# Side-chain replacements in a minibinder for a DUF1508 protein

The target is a DUF1508 domain-containing protein from Alphaproteobacteria.

Target sequence: MTDPSSRPFLIKKDAEGHFRLTVRTTRYNSQGYPLVTATLQDELFKTANAARAFAQENFKAKPGEYSTK

Starting minibinder: SEIRKKVREIIEILEEIVRSNKPKGYEELSRDILEGGEKADIDELEVKSFQHALVHALKHGDLKEAKKIVLELAKLVAVLFDPIWAGLLAVLNN

Folding the sequences together gives this model.
């Protein structure tokens, strides 16, 4: 159930134990096919909640707009 | 024809990208990928979306869109070694 147009905020733990935020932006080409661009944010977070707070503050993320893969 | 010419241009771009990643740097690239794998940040959905759009563009002869997609994928070095891309090149050469 990973639909980047409805869940653009990916929060995953990296190999060093930090949570990272990736913002997926979806656009559609002239043929109607989705093109996803993923932008990893520089910030490191100790908890998933901290990453979500950052996404809410900086990208106006809403509940339900998060994914884990 | 004009379509065949555009397809060949795309193949030439793909070949040049592959050539630019030749063996001189291959062991170094492999080591960098292993050491930076957690930092590589290659997103699965991003790669899949561009791969699917490229296949569709080629099937419908939209070579301007296909060329644009290939150039975006050149920025994602790991994609050049994906077996799906090798299969795509084989289809285009037939």
């Amino acid at each position: 159930m990973t639909d980047p147009s409805s869940r653009p905020f990916l929060i995953k733990k990296d190999a060093e134990g930090h949570f990272r935020l990736t913002v997926r932006t979806t656009r559609y080409n002239s043929q109607g096919y989705p093109l996803v661009t993923a932008t990893l944010q520089d910030e490191l977070f100790k908890t998933a909640n901290a990453a979500r707070a950052f996404a809410q503050e900086n990208f106006k993320a809403k509940p339900g707009e998060y994914s884990t893969k | 024809s004009e379509i065949r010419k555009k397809v060949r241009e795309i193949i030439e771009i793909l070949e040049e990208i592959v050539r630019s990643n030749k063996p001189k740097g291959y062991e170094e690239l492999s080591r960098d990928i292993l050491e930076g794998g957690e930092k590589a940040d290659i997103d699965e959905l991003e790669v899949k979306s561009f791969q699917h759009a490229l296949v569709h563009a080629l099937k419908h002869g939209d070579l301007k869109e296909a060329k644009k997609i290939v150039l975006e994928l050149a920025k994602l070095v790991a994609v050049l070694f994906d077996p799906i891309w090798a299969g795509l090149l084989a289809v285009l050469n037939n």

Every structure and binding effect described here is computed rather than measured.

## The binder's loops and helix 3

The first mutant, D41V/D62S, removes two acidic side chains from binder loops. D41 rests against target L40, and D62 forms a hydrogen bond with target Q31. We would expect binding to be much weaker than for the starting design, which remains the incumbent, the best design so far. The mutant has no reliably modelled position on the target. Either replacement could be responsible, since they arrive together.

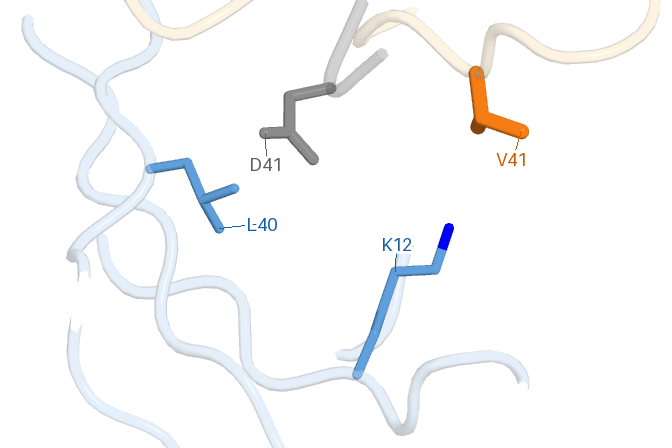
D41V overlaid on the incumbent's pose near target K12 and L40, with the old side chain gray, the new one orange and target residues blue, as in all close-ups. Dashes in these pictures mark polar contacts in a single prediction; the text goes by what most predictions agree on, which may be fewer bonds.

L45G removes a side chain from binder helix 3 that lies against target P4 and R24. Predicted affinity falls sharply, and no dependable complex emerges. Glycine offers none of leucine's nonpolar surface and also tends to loosen a helix, so both packing and local structure may suffer.

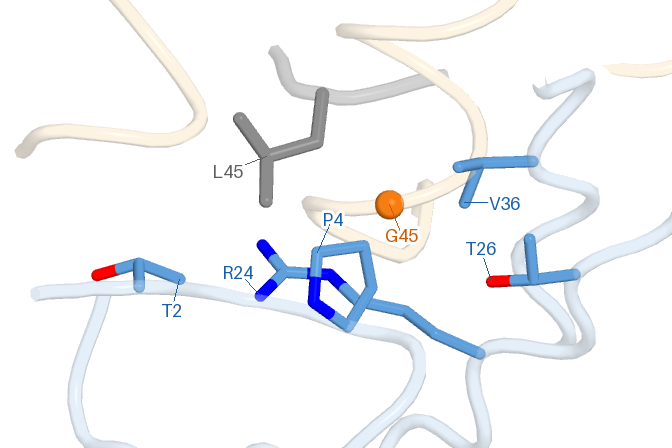
L45G overlaid on the incumbent's pose, with target P4, R24 and V36.

L45E/S49G changes the same leucine along with S49, one helical turn away. The serine touches target L35 and V36 and hydrogen-bonds to the V36 backbone. The model indicates a greatly weakened interface and cannot place the binder with confidence. Putting a charge at a packing position and removing a hydroxyl are both plausible costs, but their shares cannot be separated.

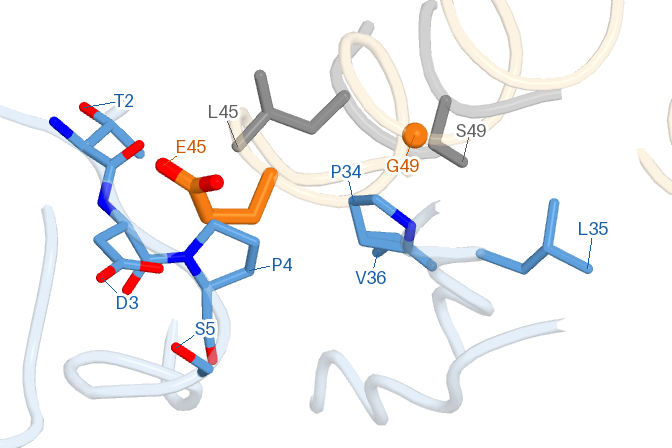
L45E/S49G overlaid on the incumbent's pose, with target P4, L35 and V36.

## Along the target strand at V36 and T37

L73K puts a lysine in binder helix 4, where the leucine has no persistent contact with the target. The predicted verdict is a greatly improved binder, and this mutant becomes the incumbent. K73 hydrogen-bonds to target T37 and to the backbone of V36. Its long side chain ends in an amino group, which probably reaches polar atoms on the strand that leucine cannot satisfy. The surrounding contacts shift too. Binder I69 now meets target L35, while binder L45, E46 and F50 give up their packing against target P4, A38 and L35, respectively.

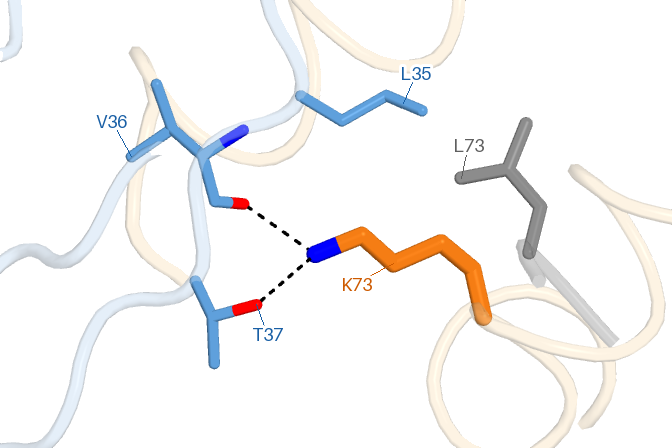
L73K beside target L35, V36 and T37, with the previous binder overlaid on the new pose.

E46L replaces a helix 3 glutamate that lies along target V36 and T37 and hydrogen-bonds to the backbone of A38. Computed affinity is severely reduced, with no trustworthy bound arrangement. Leucine could supply nonpolar contact, but its side chain cannot accept a hydrogen bond. The strand's backbone probably needs a polar partner here.

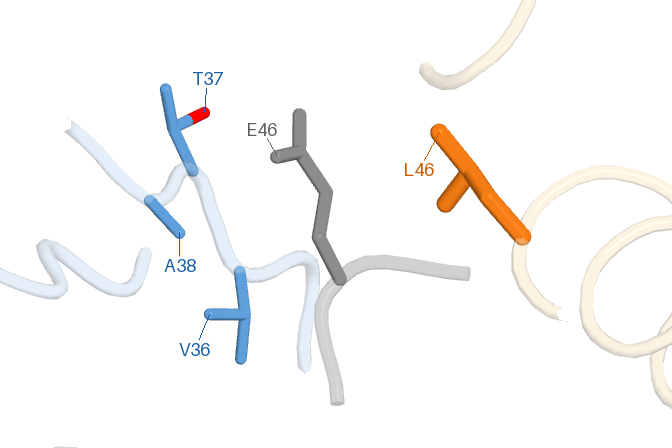
E46L overlaid on the incumbent's pose, with target V36, T37 and A38.

## Around target R27 and L35

E72I alters a helix 4 glutamate that, in the incumbent, lies against target R27 and forms a salt bridge with it. The prediction flags a steep drop in affinity, and the binder's placement becomes uncertain. The likely cause is the missing negative charge, which a hydrocarbon side chain cannot supply to the arginine.

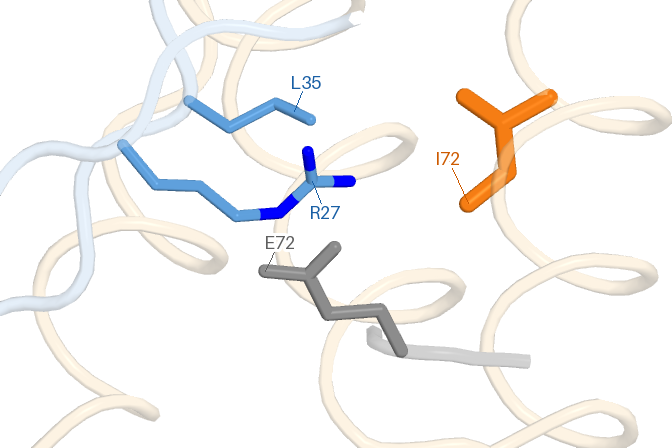
E72I overlaid on the incumbent's pose, with target R27 and L35.

K68E/P83A makes two replacements in helix 4. K68 holds a positive charge close to the likewise positive target R27, while P83 has no lasting target contact. We would expect much stronger binding than the incumbent's, so both replacements are carried forward with L73K.

Neither new residue makes a steady contact with the target. Elsewhere, binder S49 and H52 now touch target M1, and binder H56 gains a hydrogen bond to target Y33. Packing is lost between binder D41 and target L40, binder A53 and target L35, and binder H56 and target Q31. E68 may relieve repulsion from R27, and alanine may suit the helix better than proline, but neither replacement can be credited alone.

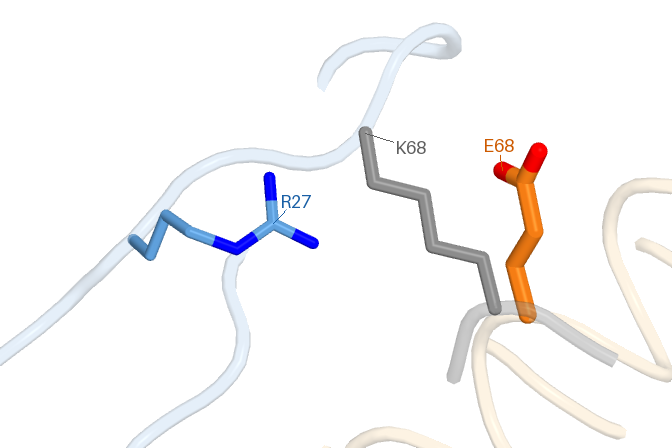
The K68E replacement near target R27.

S49L/E72P changes the binder serine that touches target M1, L35 and V36 and bonds to the V36 backbone, together with the glutamate paired with target R27. Modelled affinity decreases greatly, and no credible complex is found. Both side chains lose their polar groups, and proline may also distort helix 4. Any of these effects could contribute.

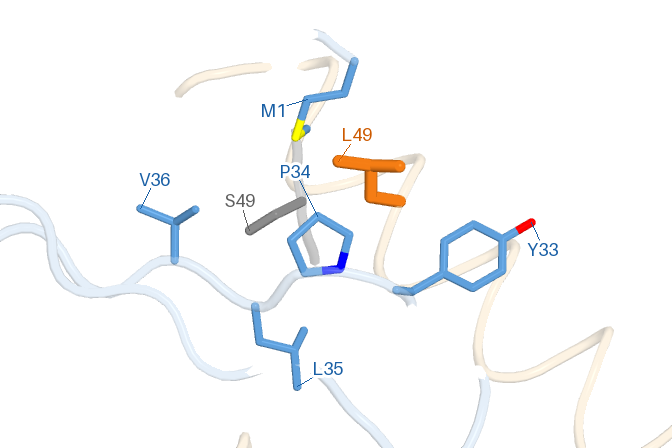
S49L overlaid on the incumbent's pose, with target M1, L35 and V36.

## Loop positions and the patch at target R24

D41G removes a binder loop side chain that no longer holds a steady target contact. The model leaves binding about as strong as before, and the incumbent is retained. Glycine makes no contact either, so the aspartate appears dispensable here. This does not establish D62S as the cause of the D41V/D62S result, because both the residue at 41 and the parent design differ.

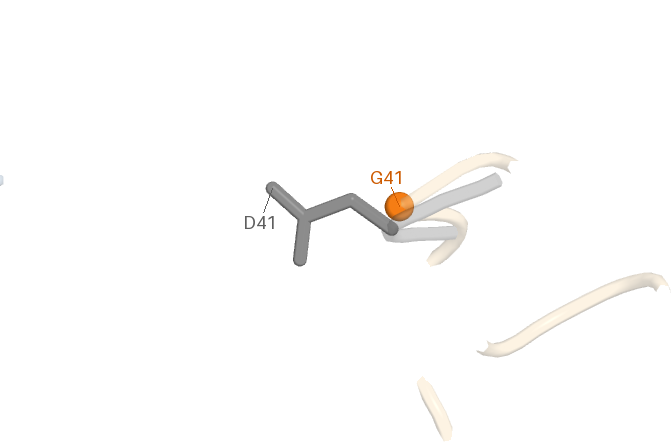
The D41G replacement, with no target residue close enough to be drawn.

P23K changes another binder loop residue without a regular partner on the target. The prediction is an equivalent binder, so the replacement is not kept. K23 also stays out of contact, which probably explains the tolerance. Binder H56 regains its packing against target Q31, while binder H52 and E65 lose theirs against target M1 and Q31, respectively.

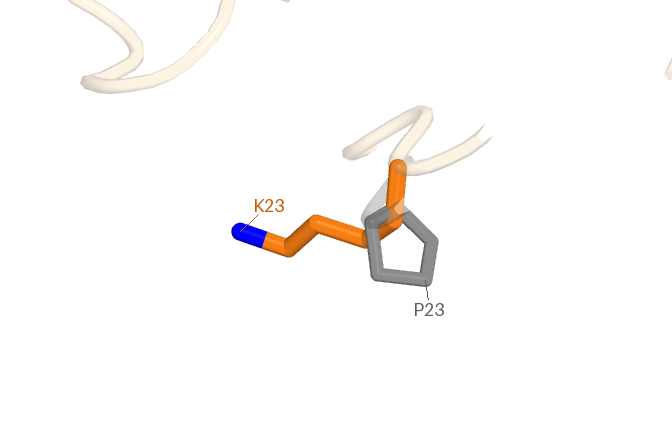
The P23K replacement, with no target residue near enough to show.

D43V/L45A alters two binder residues that meet target R24. D43, in a loop, forms a salt bridge with the arginine and touches target A38, while L45 presses against the arginine. Predicted affinity is greatly reduced, and the model finds no convincing way to seat the binder. Losing both the countercharge and much of the nonpolar cover for R24 is a reasonable explanation, though neither loss is isolated.

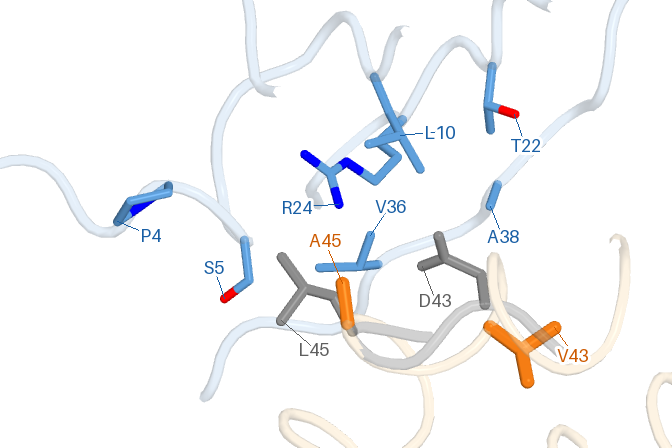
D43V/L45A with target residues including P4, R24 and A38.

## The side chains facing target R27 and V36

E72R puts an arginine in place of the binder glutamate that pairs with target R27. The calculation signals a large fall in affinity and yields no reliable complex. The side chain remains long and polar, but it probably turns an attraction into a repulsion.

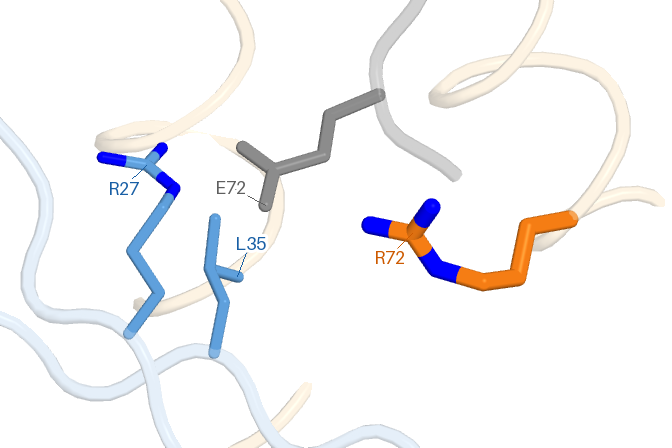
E72R overlaid on the incumbent's pose, with target R27 and L35.

E72W exchanges the same salt-bridging glutamate for a large aromatic residue. We would expect binding to be far weaker than the incumbent's. The tryptophan does lie against target R27 and L35, and binder A53 and H56 recover contact with target L35 and Q31, respectively. However, the salt bridge is gone, as is the hydrogen bond from binder H56 to target Y33. Binder H52 and E65 also lose their packing against target M1 and Q31. Added surface contact apparently cannot make up for the lost charge pairing and the accompanying shifts.

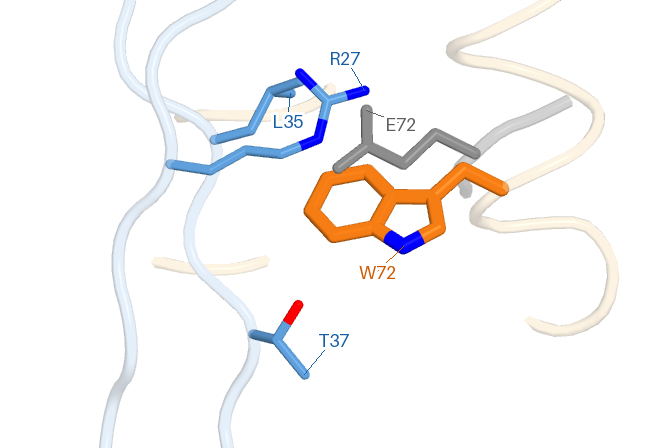
E72W beside target R27, L35 and T37.

S49V places a small, branched, nonpolar residue where the binder serine touches target M1, L35 and V36 and bonds to the V36 backbone. Affinity is predicted to decrease substantially. Valine sits against target P34, L35 and V36, and binder L45, E46 and A53 gain packing against target P4, A38 and Y33, respectively. Yet position 49 loses its M1 contact and its hydrogen bond. Because this replacement is made alone, it is the clearest evidence that the serine matters, probably through its hydroxyl.

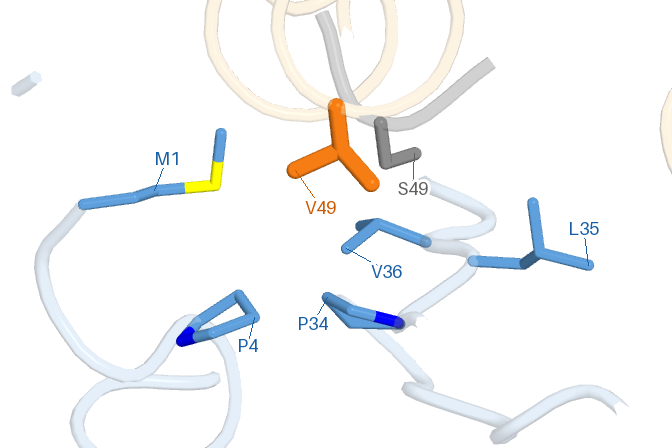
S49V beside target M1, P34, L35 and V36.

S49A/A74P takes the hydroxyl from that serine and replaces a helix 4 alanine that has no sustained target contact. According to the model, the interface is greatly weakened, and the bound position is unresolved. The result fits a need for the hydrogen bond to target V36. A proline within helix 4, directly after K73, could also be disruptive by itself.

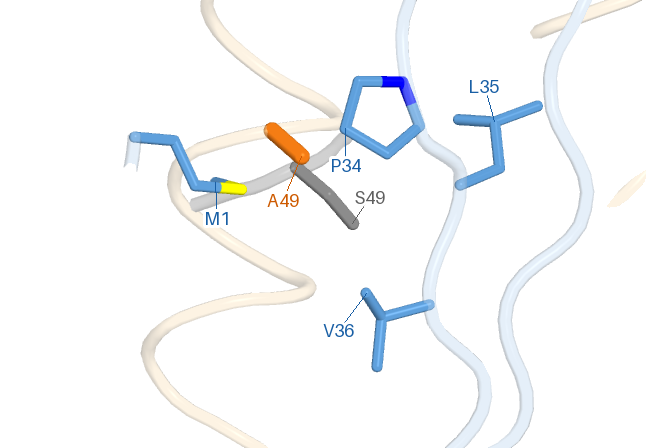
S49A overlaid on the incumbent's pose, with target M1, L35 and V36.

E72K substitutes lysine for the binder's acidic partner of target R27. The computed verdict is a severely impaired binder, with no well-defined complex. Lysine is favored at neighboring position 73, where it meets target V36 and T37, but here it would face a positive charge. Every replacement so far at 72 removes the carboxylate, which is the simplest explanation for their shared result.

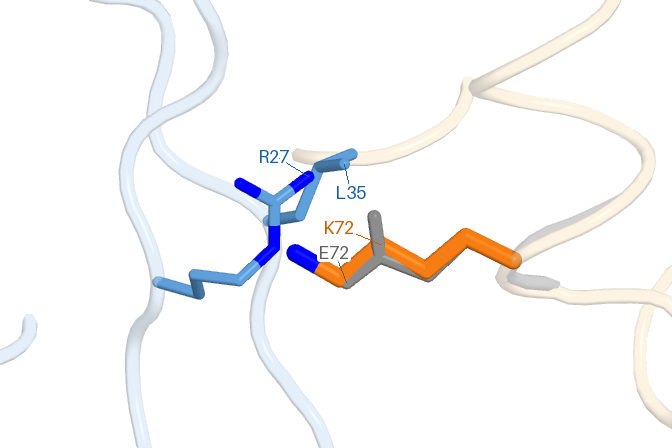
E72K overlaid on the incumbent's pose, with target R27 and L35.

E46R/E72L replaces two binder glutamates. E46 lies along target V36 and T37 and bonds to the A38 backbone, while E72 pairs with target R27. Expected affinity is sharply reduced, and no firm placement is obtained. Arginine is a hydrogen-bond donor and is unlikely to fill glutamate's role as an acceptor, while leucine cannot form the salt bridge. Either loss might suffice.

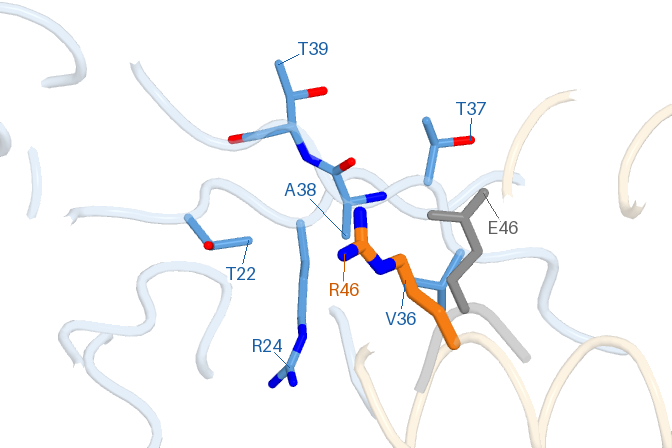
E46R overlaid on the incumbent's pose, with target R24, V36, T37 and A38.

## The target segment from N29 to Y33

E65D shortens a helix 4 side chain that hydrogen-bonds to target N29 and S30 and rests against N29 and Q31. Predicted affinity stays roughly level, and the incumbent stands. The aspartate trades those contacts for a hydrogen bond to Q31, while binder S49 loses touch with target M1. This polar turn of the target seems to offer alternative partners for acids of different reach.

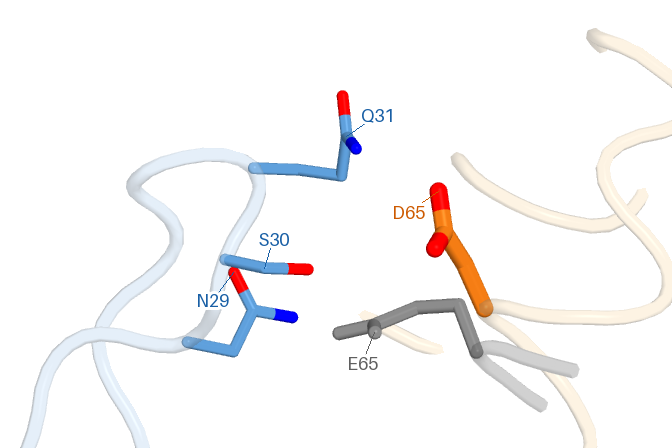
E65D beside target N29, S30 and Q31.

E46L/H56N changes the binder glutamate bonded to the target A38 backbone and a helix 3 histidine that packs and hydrogen-bonds with target Y33. We would expect binding to be much weaker than the incumbent's, and the complex cannot be modelled with assurance. E46L alone gives a similarly large predicted loss in an earlier design, so this mutant says little about asparagine at 56.

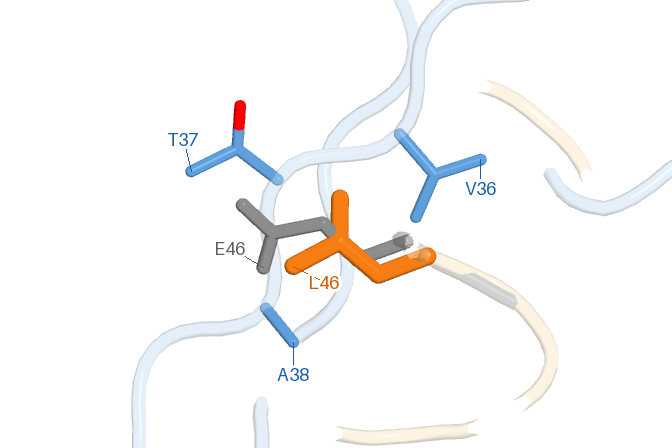
E46L overlaid on the incumbent's pose, with target V36, T37 and A38.

## What the target wants from a binder

The best design overall is K68E/L73K/P83A. It has a confidently modelled interface and is predicted to bind far more strongly than the starting design.

Final minibinder: SEIRKKVREIIEILEEIVRSNKPKGYEELSRDILEGGEKADIDELEVKSFQHALVHALKHGDLKEAKEIVLEKAKLVAVLFDAIWAGLLAVLNN

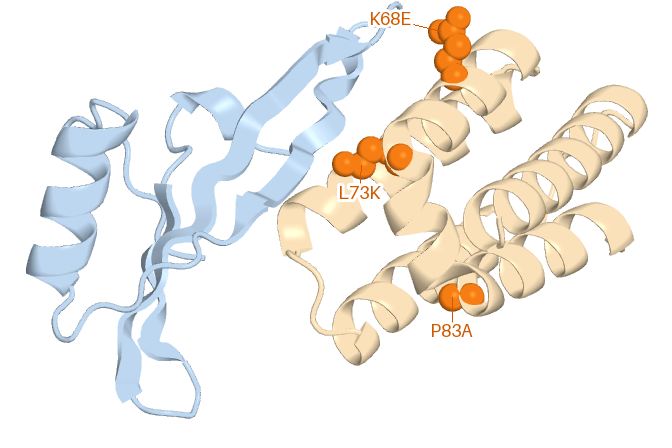
The final complex, with the target pale blue, the binder pale orange and side chains that differ from the start as orange spheres.

The predictions favor polar side chains along the target strand from V36 to A38. On the binder, these are a serine at 49 and a lysine at 73 bonded to the V36 backbone, with the lysine also reaching T37, and a glutamate at 46 bonded to the A38 backbone. Nonpolar residues at these positions fare worse, even when they add packing.

The models also favor acids opposite the target's arginines. The evidence is strongest for binder E72 against target R27, where neither basic nor hydrophobic replacements serve. Binder D43 pairs with target R24, with binder L45 packed alongside, though D43 is never changed alone. Glutamate at 68 and alanine at 83 are supported only as a pair.

Binder H52 and H56 against target Y33, and binder I69 against target L35, complete the modelled interface without being tested individually. Position 65 accepts either acid, and loop positions 23 and 41 tolerate lysine and glycine, respectively. The predictions argue against a positive charge facing target R27, against stripping the side chain from binder position 45, and against trading a hydrogen bond to the target's backbone for hydrophobic bulk.